The target is a bacterial cytoplasmic protein, or possibly one domain of it.

Target sequence: MAARLSELKRQGGAEVEAHIHCANHRQEMEASNIASCFYCCTSFPAARIDDWVDDGGTAMCPECGIDSVIGDASGFPVSDEAFLRRMHSIWF

Starting binder sequence: KLPEILRAFAANWAYYREIFGDEQALYDFLIHIVLQNADKSDLEEILEILREAFAEQGSPEAEEFRERLEERLKKAFKKQ

Computed backbone of the complex, before any changes:
């Protein structure tokens, strides 16, 4: 597990870099039109987010309830299904 | 077994915290493990295991991590 994660981080790439945008991102999420969850690999209007953790800083996916949500204001291709599946494979 | 995995993680929490370097990735991974090995009816037992295991650490940082993990688990199971 830990060795696998360290190796993936060394490889780099957008799917690794995007991860920091899934927490403490309230302002970025409020600027987003589309958000996506890379646990269940679903995209939805950011306005559908109705639950938060970390004192309101981190969004929960309205479909699966996991805090693995990234908004399009991050600048990453969050609506690309292959991108989401690659993020899921790296982080889960 | 899930209880043994959770207890081992809590006993080695400082090590995992250092290796992950990112608590968010750690929450996500642990939540995934729980969801793969338990369902909603197991939630209260899981929370009790976490409380006991992390209490043995005696660290304010470990207790804060446990509280934030529990917050996420409760919400994750609401959607199940």
């Amino acid at each position: 597990m830990a060795a696998r994660l360290s190796e993936l981080k060394r490889q780099g790439g957008a799917e690794v870099e995007a991860h920091i945008h899934c927490a403490n991102h309230r302002q970025e999420m409020e600027a987003s039109n589309i958000a996506s969850c890379f646990y269940c690999c679903t995209s939805f209007p950011a306005a559908r987010i109705d639950d938060w953790v970390d004192d309101g800083g981190t969004a929960m996916c309205p479909e699966c309830g996991i805090d693995s949500v990234i908004g399009d204001a991050s600048g990453f291709p969050v609506s690309d299904e292959a991108f989401l599946r690659r993020m899921h494979s790296i982080w889960f | 077994k899930l209880p043994e995995i959770l207890r081992a993680f809590a006993a080695n929490w400082a090590y995992y915290r250092e290796i992950f370097g990112d608590e968010q990735a750690l929450y996500d991974f642990l939540i995934h493990i729980v969801l793969q090995n338990a369902d909603k009816s197991d939630l209260e037992e899981i929370l009790e295991i976490l409380r006991e295991a992390f209490a043995e650490q005696g660290s304010p940082e470990a207790e804060e991590f446990r509280e934030r993990l529990e917050e996420r688990l409760k919400k994750a199971f609401k959607k199940q």

All structures and outcomes here are computed predictions, and none has been confirmed by experiment.

Problem 1. What do I19L in binder helix 1 and F29H in helix 2 do to the starting design?

Solution. Predicted binding is about the same, so the starting design remains the parent sequence. L19 rests against target A2 as isoleucine does, and H29 takes over phenylalanine's contact with target M1. An isomer and another flat ring appear to be adequate substitutes.

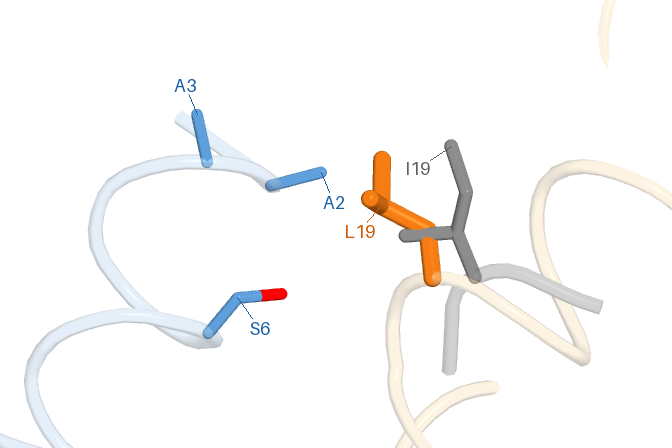
Binder replacement I19L is shown with the old side chain gray, the new one orange, and target A2, A3 and S6 blue. Each close-up shows one of several predicted models, with close polar atoms joined by dashes; the text counts only contacts that most of the models share.

Problem 2. What follows from shortening an acidic side chain in binder helix 4 with E71D?

Solution. The modelled interface holds level, and the parent sequence stays. E71 lies against target V53, near the like charge of target D54, whereas D71 only grazes V53. Elsewhere, binder Q80 gains a hydrogen bond to the target C64 backbone, while binder D22 loses its bond to target H19. These changes may offset each other.

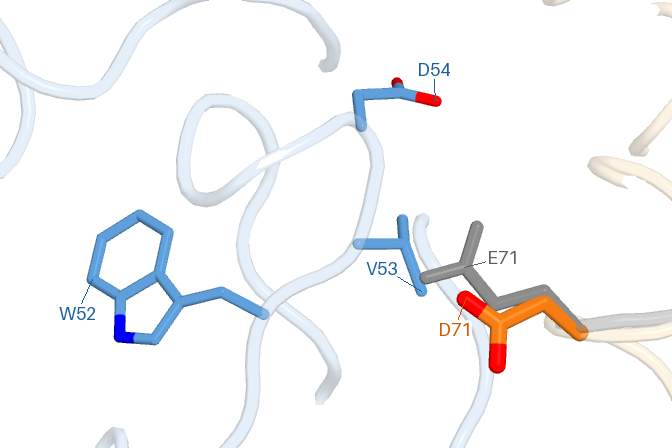
Binder E71D is shown with target W52, V53 and D54.

Problem 3. How does the binder fare with R72M in helix 4?

Solution. It is predicted to bind far more weakly, and R72 is retained. The arginine lies against target V53 and D67 and forms salt bridges with target D54 and D67. The variant cannot be placed reliably, so its contacts are unknown. Methionine is long but uncharged, and probably cannot satisfy this acidic patch.

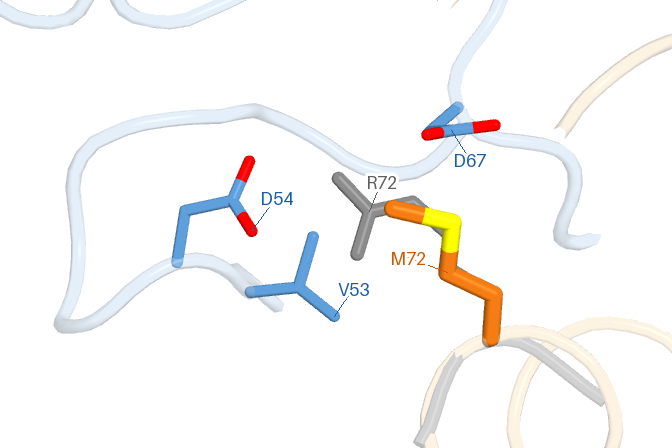
Binder R72M is overlaid on the parent's pose beside target V53, D54 and D67.

Problem 4. One turn along the same binder helix, what is the effect of K75M?

Solution. The replacement is predicted to destabilize the complex greatly and is dropped. K75 stretches across target D51, V53 and M60, pairing its charge with D51. No dependable arrangement emerges for the variant. Methionine can mimic lysine's nonpolar stem, so the missing charged tip is the likely cause.

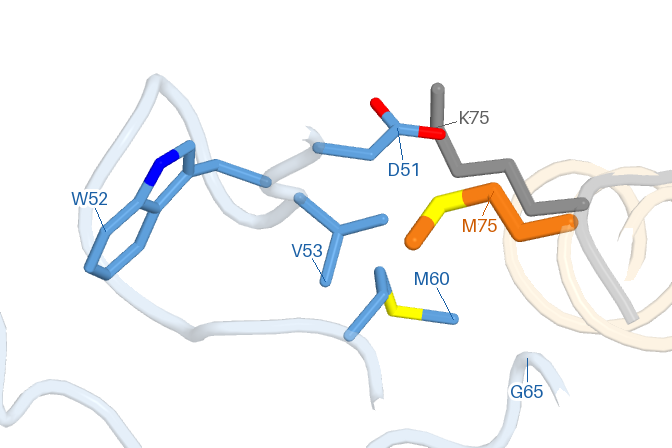
Binder K75M is overlaid on the parent's pose near target D51, V53 and M60.

Problem 5. This round combines F20Y in binder helix 1 with F77M in helix 4. What happens?

Solution. The modelled interface improves, and both replacements enter the parent sequence. Y20 keeps phenylalanine's contact with target L5 and its backbone hydrogen bond to target K9, but leaves target M1. Binder position 77 has no consistent target contact before or after. The contacts do not explain the gain, and neither replacement can be credited alone.

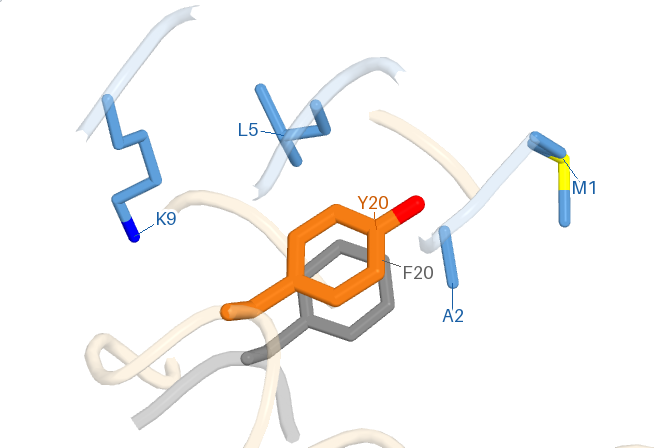
Binder F20Y is shown with target M1, A2, L5 and K9.

Problem 6. How do the branched nonpolar replacements Q36V in binder helix 2 and K79I in helix 4 perform together?

Solution. They underperform in silico and are set aside. V36 loses glutamine's faint contact with target Y39. K79 runs along the target loop from P62 to G65 and hydrogen-bonds to the P62 backbone, while I79 reaches only C64 and G65. Binder L35 gains contact with target I66. The reduced hold on the loop is a plausible cause, though Q36V may contribute.

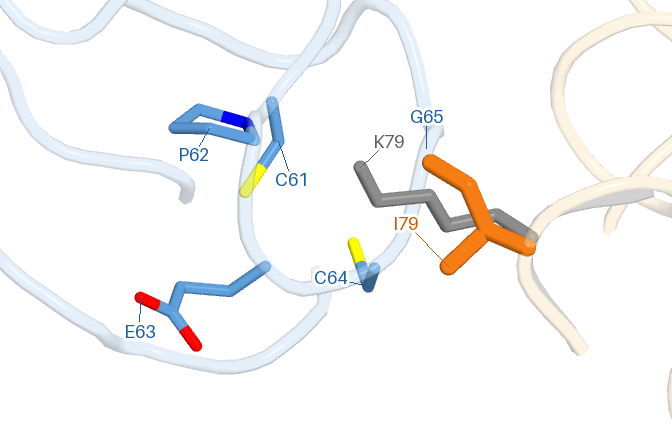
Binder K79I is shown beside target C61 through G65.

Problem 7. What comes of reversing a charge with E71R in binder helix 4, alongside Q80M at the C terminus?

Solution. The pair is predicted to weaken binding sharply, so the parent sequence stands. Arginine might seem suited to nearby target D54, yet R71 finds no lasting partner and gives up target V53. M80 loses the hydrogen bond that Q80 makes in this parent to the target C64 backbone. Binder R68 also loses its salt bridge to D54, and binder R72 its contact with V53, although binder D28 gains a hydrogen bond to target H19. The disturbance seems to spread along helix 4.

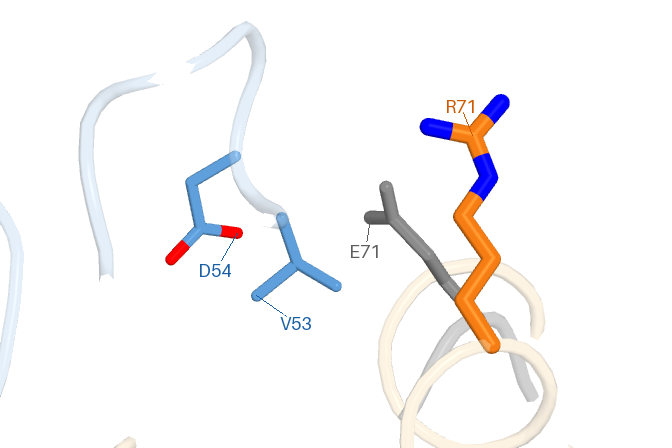
Binder E71R is shown with target V53 and D54.

Problem 8. Does trimming a side chain in binder helix 1 with I19V matter?

Solution. Predicted binding hardly moves, and I19 stays. Valine meets target A2 just as isoleucine does, suggesting that this contact does not depend on the exact size of the aliphatic group.

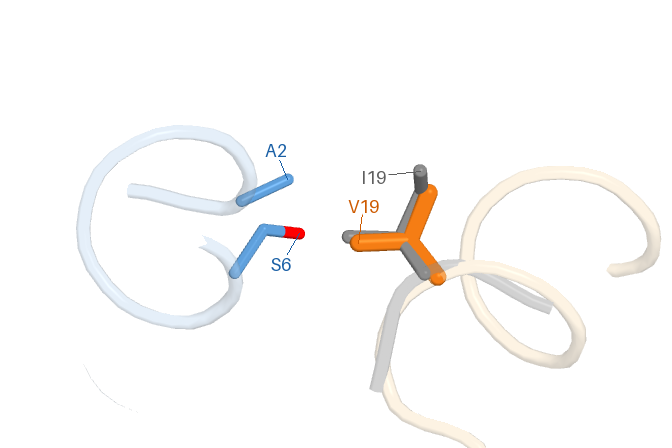
Binder I19V is shown with target A2 and S6.

Problem 9. What does an aromatic residue at the binder's C terminus, Q80Y, do?

Solution. The modelled interface deteriorates, and Q80 is kept. Glutamine hydrogen-bonds to the backbone of target C64, whereas tyrosine makes no sustained contact. As the only replacement in this round, it suggests that even a terminal polar contact contributes.

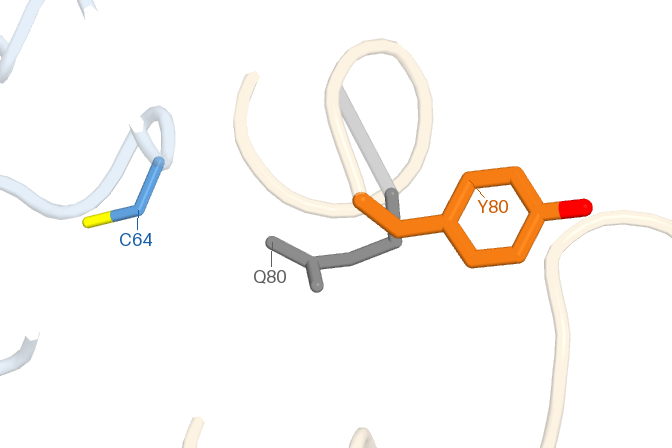
Binder Q80Y is shown with target C64.

Problem 10. How does binder helix 4 respond to E71L together with K79N?

Solution. The variant is predicted to bind much more weakly and is discarded. In the parent, E71 touches target V53 and K79 follows target P62 through G65. The variant's placement is too uncertain to assign contacts. Asparagine may be too short to reproduce lysine's bond to the P62 backbone, but its effect cannot be separated from leucine's.

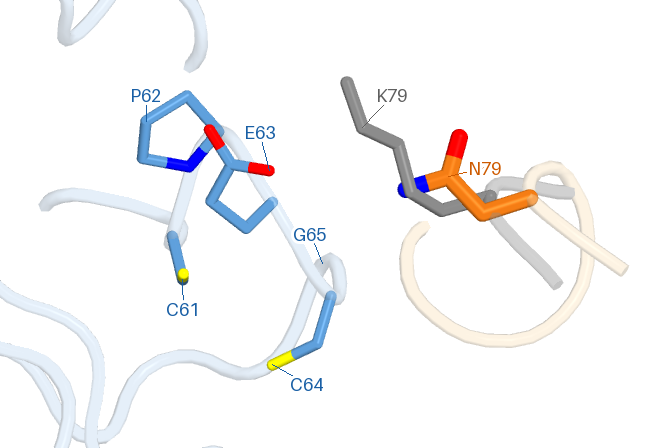
Binder K79N is overlaid on the parent's pose beside target C61 through G65.

Problem 11. In binder helix 4, R72K preserves a positive charge and K79V removes one. What is the result?

Solution. This combination underperforms badly in silico and is not carried forward. K72 still forms salt bridges with target D54 and D67, but lacks arginine's contact with target V53. V79 touches target C64 and G65 while losing P62 and E63, including the backbone hydrogen bond. New contacts from binder D28, L35 and R68 to target H19, I66 and D55, respectively, do not compensate. Reach and shape probably matter at one or both positions.

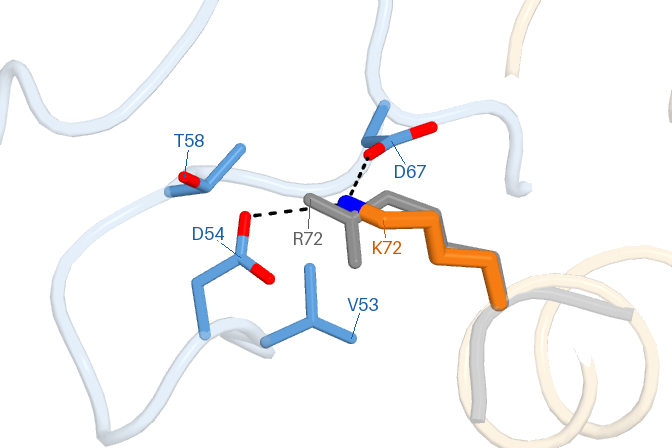
Binder R72K is shown with target V53, D54, T58 and D67.

Problem 12. What happens with D22A, in the loop after binder helix 1, and R68A, in helix 4?

Solution. Together they are predicted to destabilize the complex, and the parent sequence is unchanged. D22 hydrogen-bonds to target H19, and R68 forms a salt bridge with target D54. Neither alanine keeps a regular contact, as a methyl group has little reach and no polar tip. Either loss, or both, could be responsible.

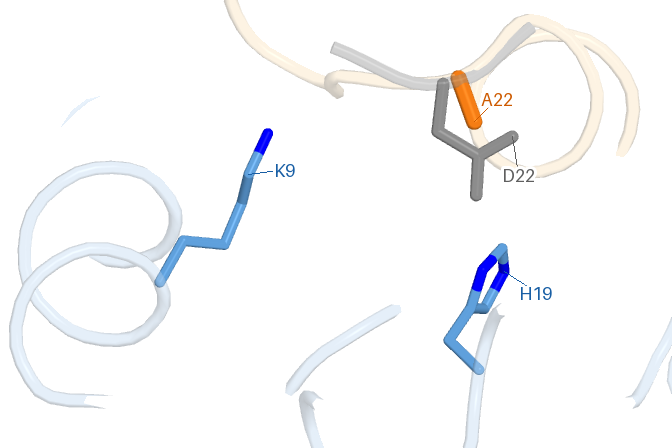
Binder D22A is shown with target K9 and H19.

Problem 13. D28G removes a side chain from binder helix 2. How does the design fare?

Solution. It is predicted to bind more tightly, and G28 joins the parent sequence. D28 rests against target F92 but brings its negative charge close to target D67. Glycine only brushes F92 and carries no charge. Relief of repulsion probably outweighs the lost packing and glycine's usual cost in a helix.

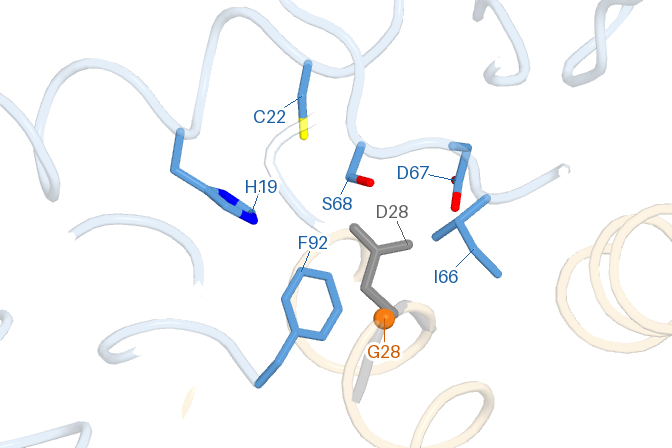
Binder D28G is shown with target residues including H19, D67 and F92.

Problem 14. What does I19L in binder helix 1 do when paired with D22T in the following loop?

Solution. The variant performs about like its parent in silico and is not adopted. L19 preserves the contact with target A2. T22 just skims target H19, without aspartate's hydrogen bond, so that bond appears dispensable in this setting.

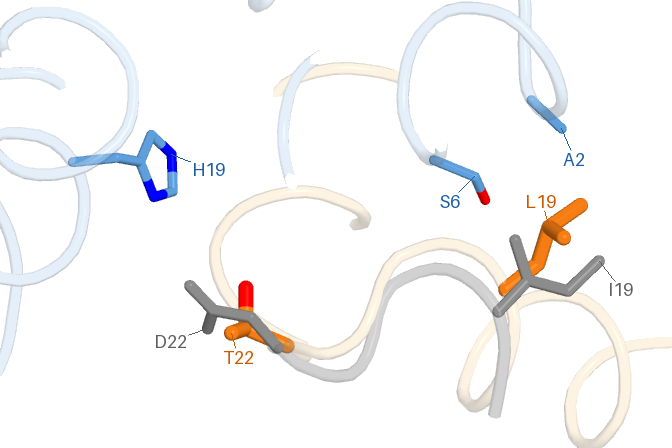
Binder I19L and D22T are shown with target A2, S6 and H19.

Problem 15. How do Q24M and A25L, which make binder helix 2 more hydrophobic, affect the interface?

Solution. They are predicted to weaken binding, and neither is kept. Q24 nestles against target H19, C22 and A23 and hydrogen-bonds to the backbone and side chain of target D67. M24 retains only A23. L25 adds target L5 and H19 to alanine's contact with target W91, and binder Y20 gains a hydrogen bond to the target A2 backbone. Losing glutamine's amide may outweigh these additions, though the bulkier leucine could also be at fault.

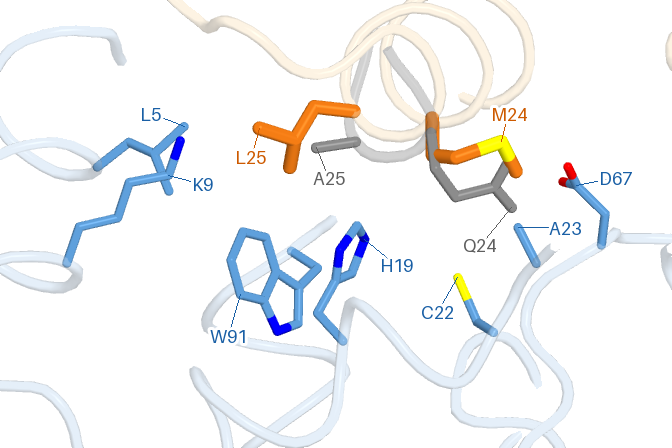
Binder Q24M and A25L are shown with target residues including L5, H19, A23, D67 and W91.

Problem 16. What is the effect of I49V in binder helix 3?

Solution. The modelled interface is essentially unchanged, and the parent sequence keeps I49. Neither side chain engages the target consistently, and the binder's fold presumably tolerates the slightly smaller residue.

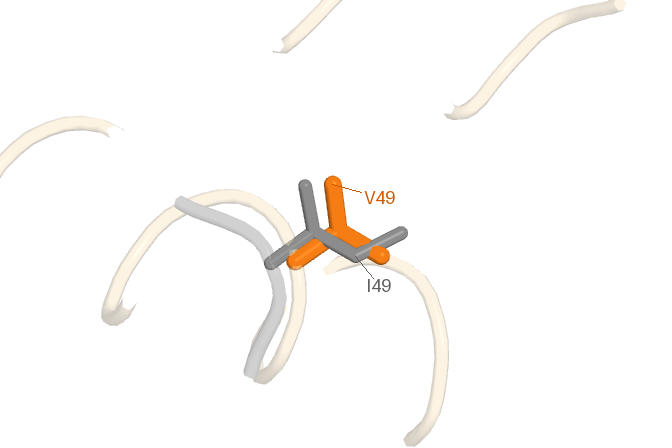
Binder I49V is shown with no target residue near enough to draw.

Problem 17. In binder helix 1, what follows from R17A combined with Y20F, a return to the starting residue?

Solution. Predicted binding stays about level, and the parent sequence is retained. Binder position 17 has no stable target contact with either side chain. F20 still meets target L5 but lacks the backbone hydrogen bond to target K9. Tyrosine's hydroxyl therefore seems inessential, at least alongside R17A, and the gain in round 5 remains unexplained.

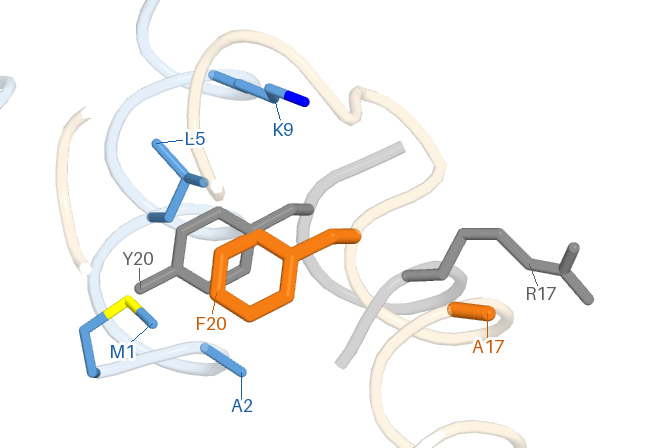
Binder Y20F and R17A are shown with target M1, A2, L5 and K9.

The best design comes from round 13 and carries F20Y, D28G and F77M. It far outperforms the starting binder in silico, and its interface is predicted with confidence.

Final binder sequence: KLPEILRAFAANWAYYREIYGDEQALYGFLIHIVLQNADKSDLEEILEILREAFAEQGSPEAEEFRERLEERLKKAMKKQ

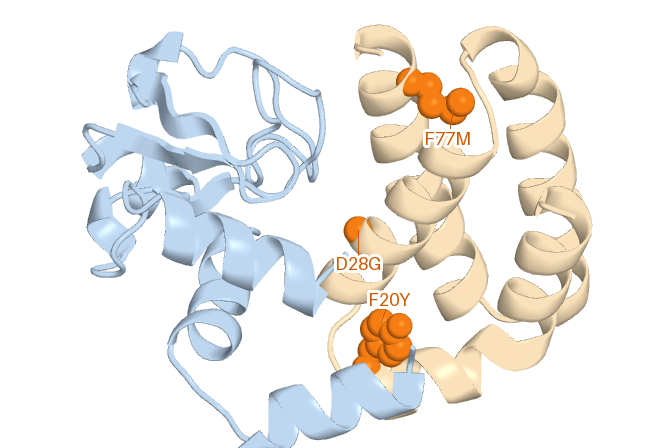
The whole final complex is shown with the target pale blue, the binder pale orange, and side chains that differ from the start as orange spheres.

Against this target, the predictions favor long, positively charged side chains along binder helix 4. The clearest cases are R72, facing target D54 and D67, and K75, facing target D51, where methionine is very costly. Binder Q80 supplies a hydrogen bond to the target C64 backbone. Binder K79, reaching the target P62 backbone, and R68, pairing with target D54, also look worth keeping, although their evidence comes from paired replacements.

On binder helix 2, the predictions favor a hydrogen-bonding glutamine at 24, again on paired evidence, and glycine over aspartate at 28, near target D67. Binder H32 and L35 contact target Y39 but remain untested. Helix 1 is more permissive, accepting isoleucine, leucine or valine at 19 against target A2, and tyrosine or phenylalanine at 20 against target L5.

The predictions argue against trading the binder's polar contacts at 24, 72, 75, 79 and 80 for hydrophobic side chains. They also caution against removing every like charge: binder position 71 accepts either acidic residue, while the variants carrying arginine or leucine there, each with a second replacement, are predicted to bind far more weakly.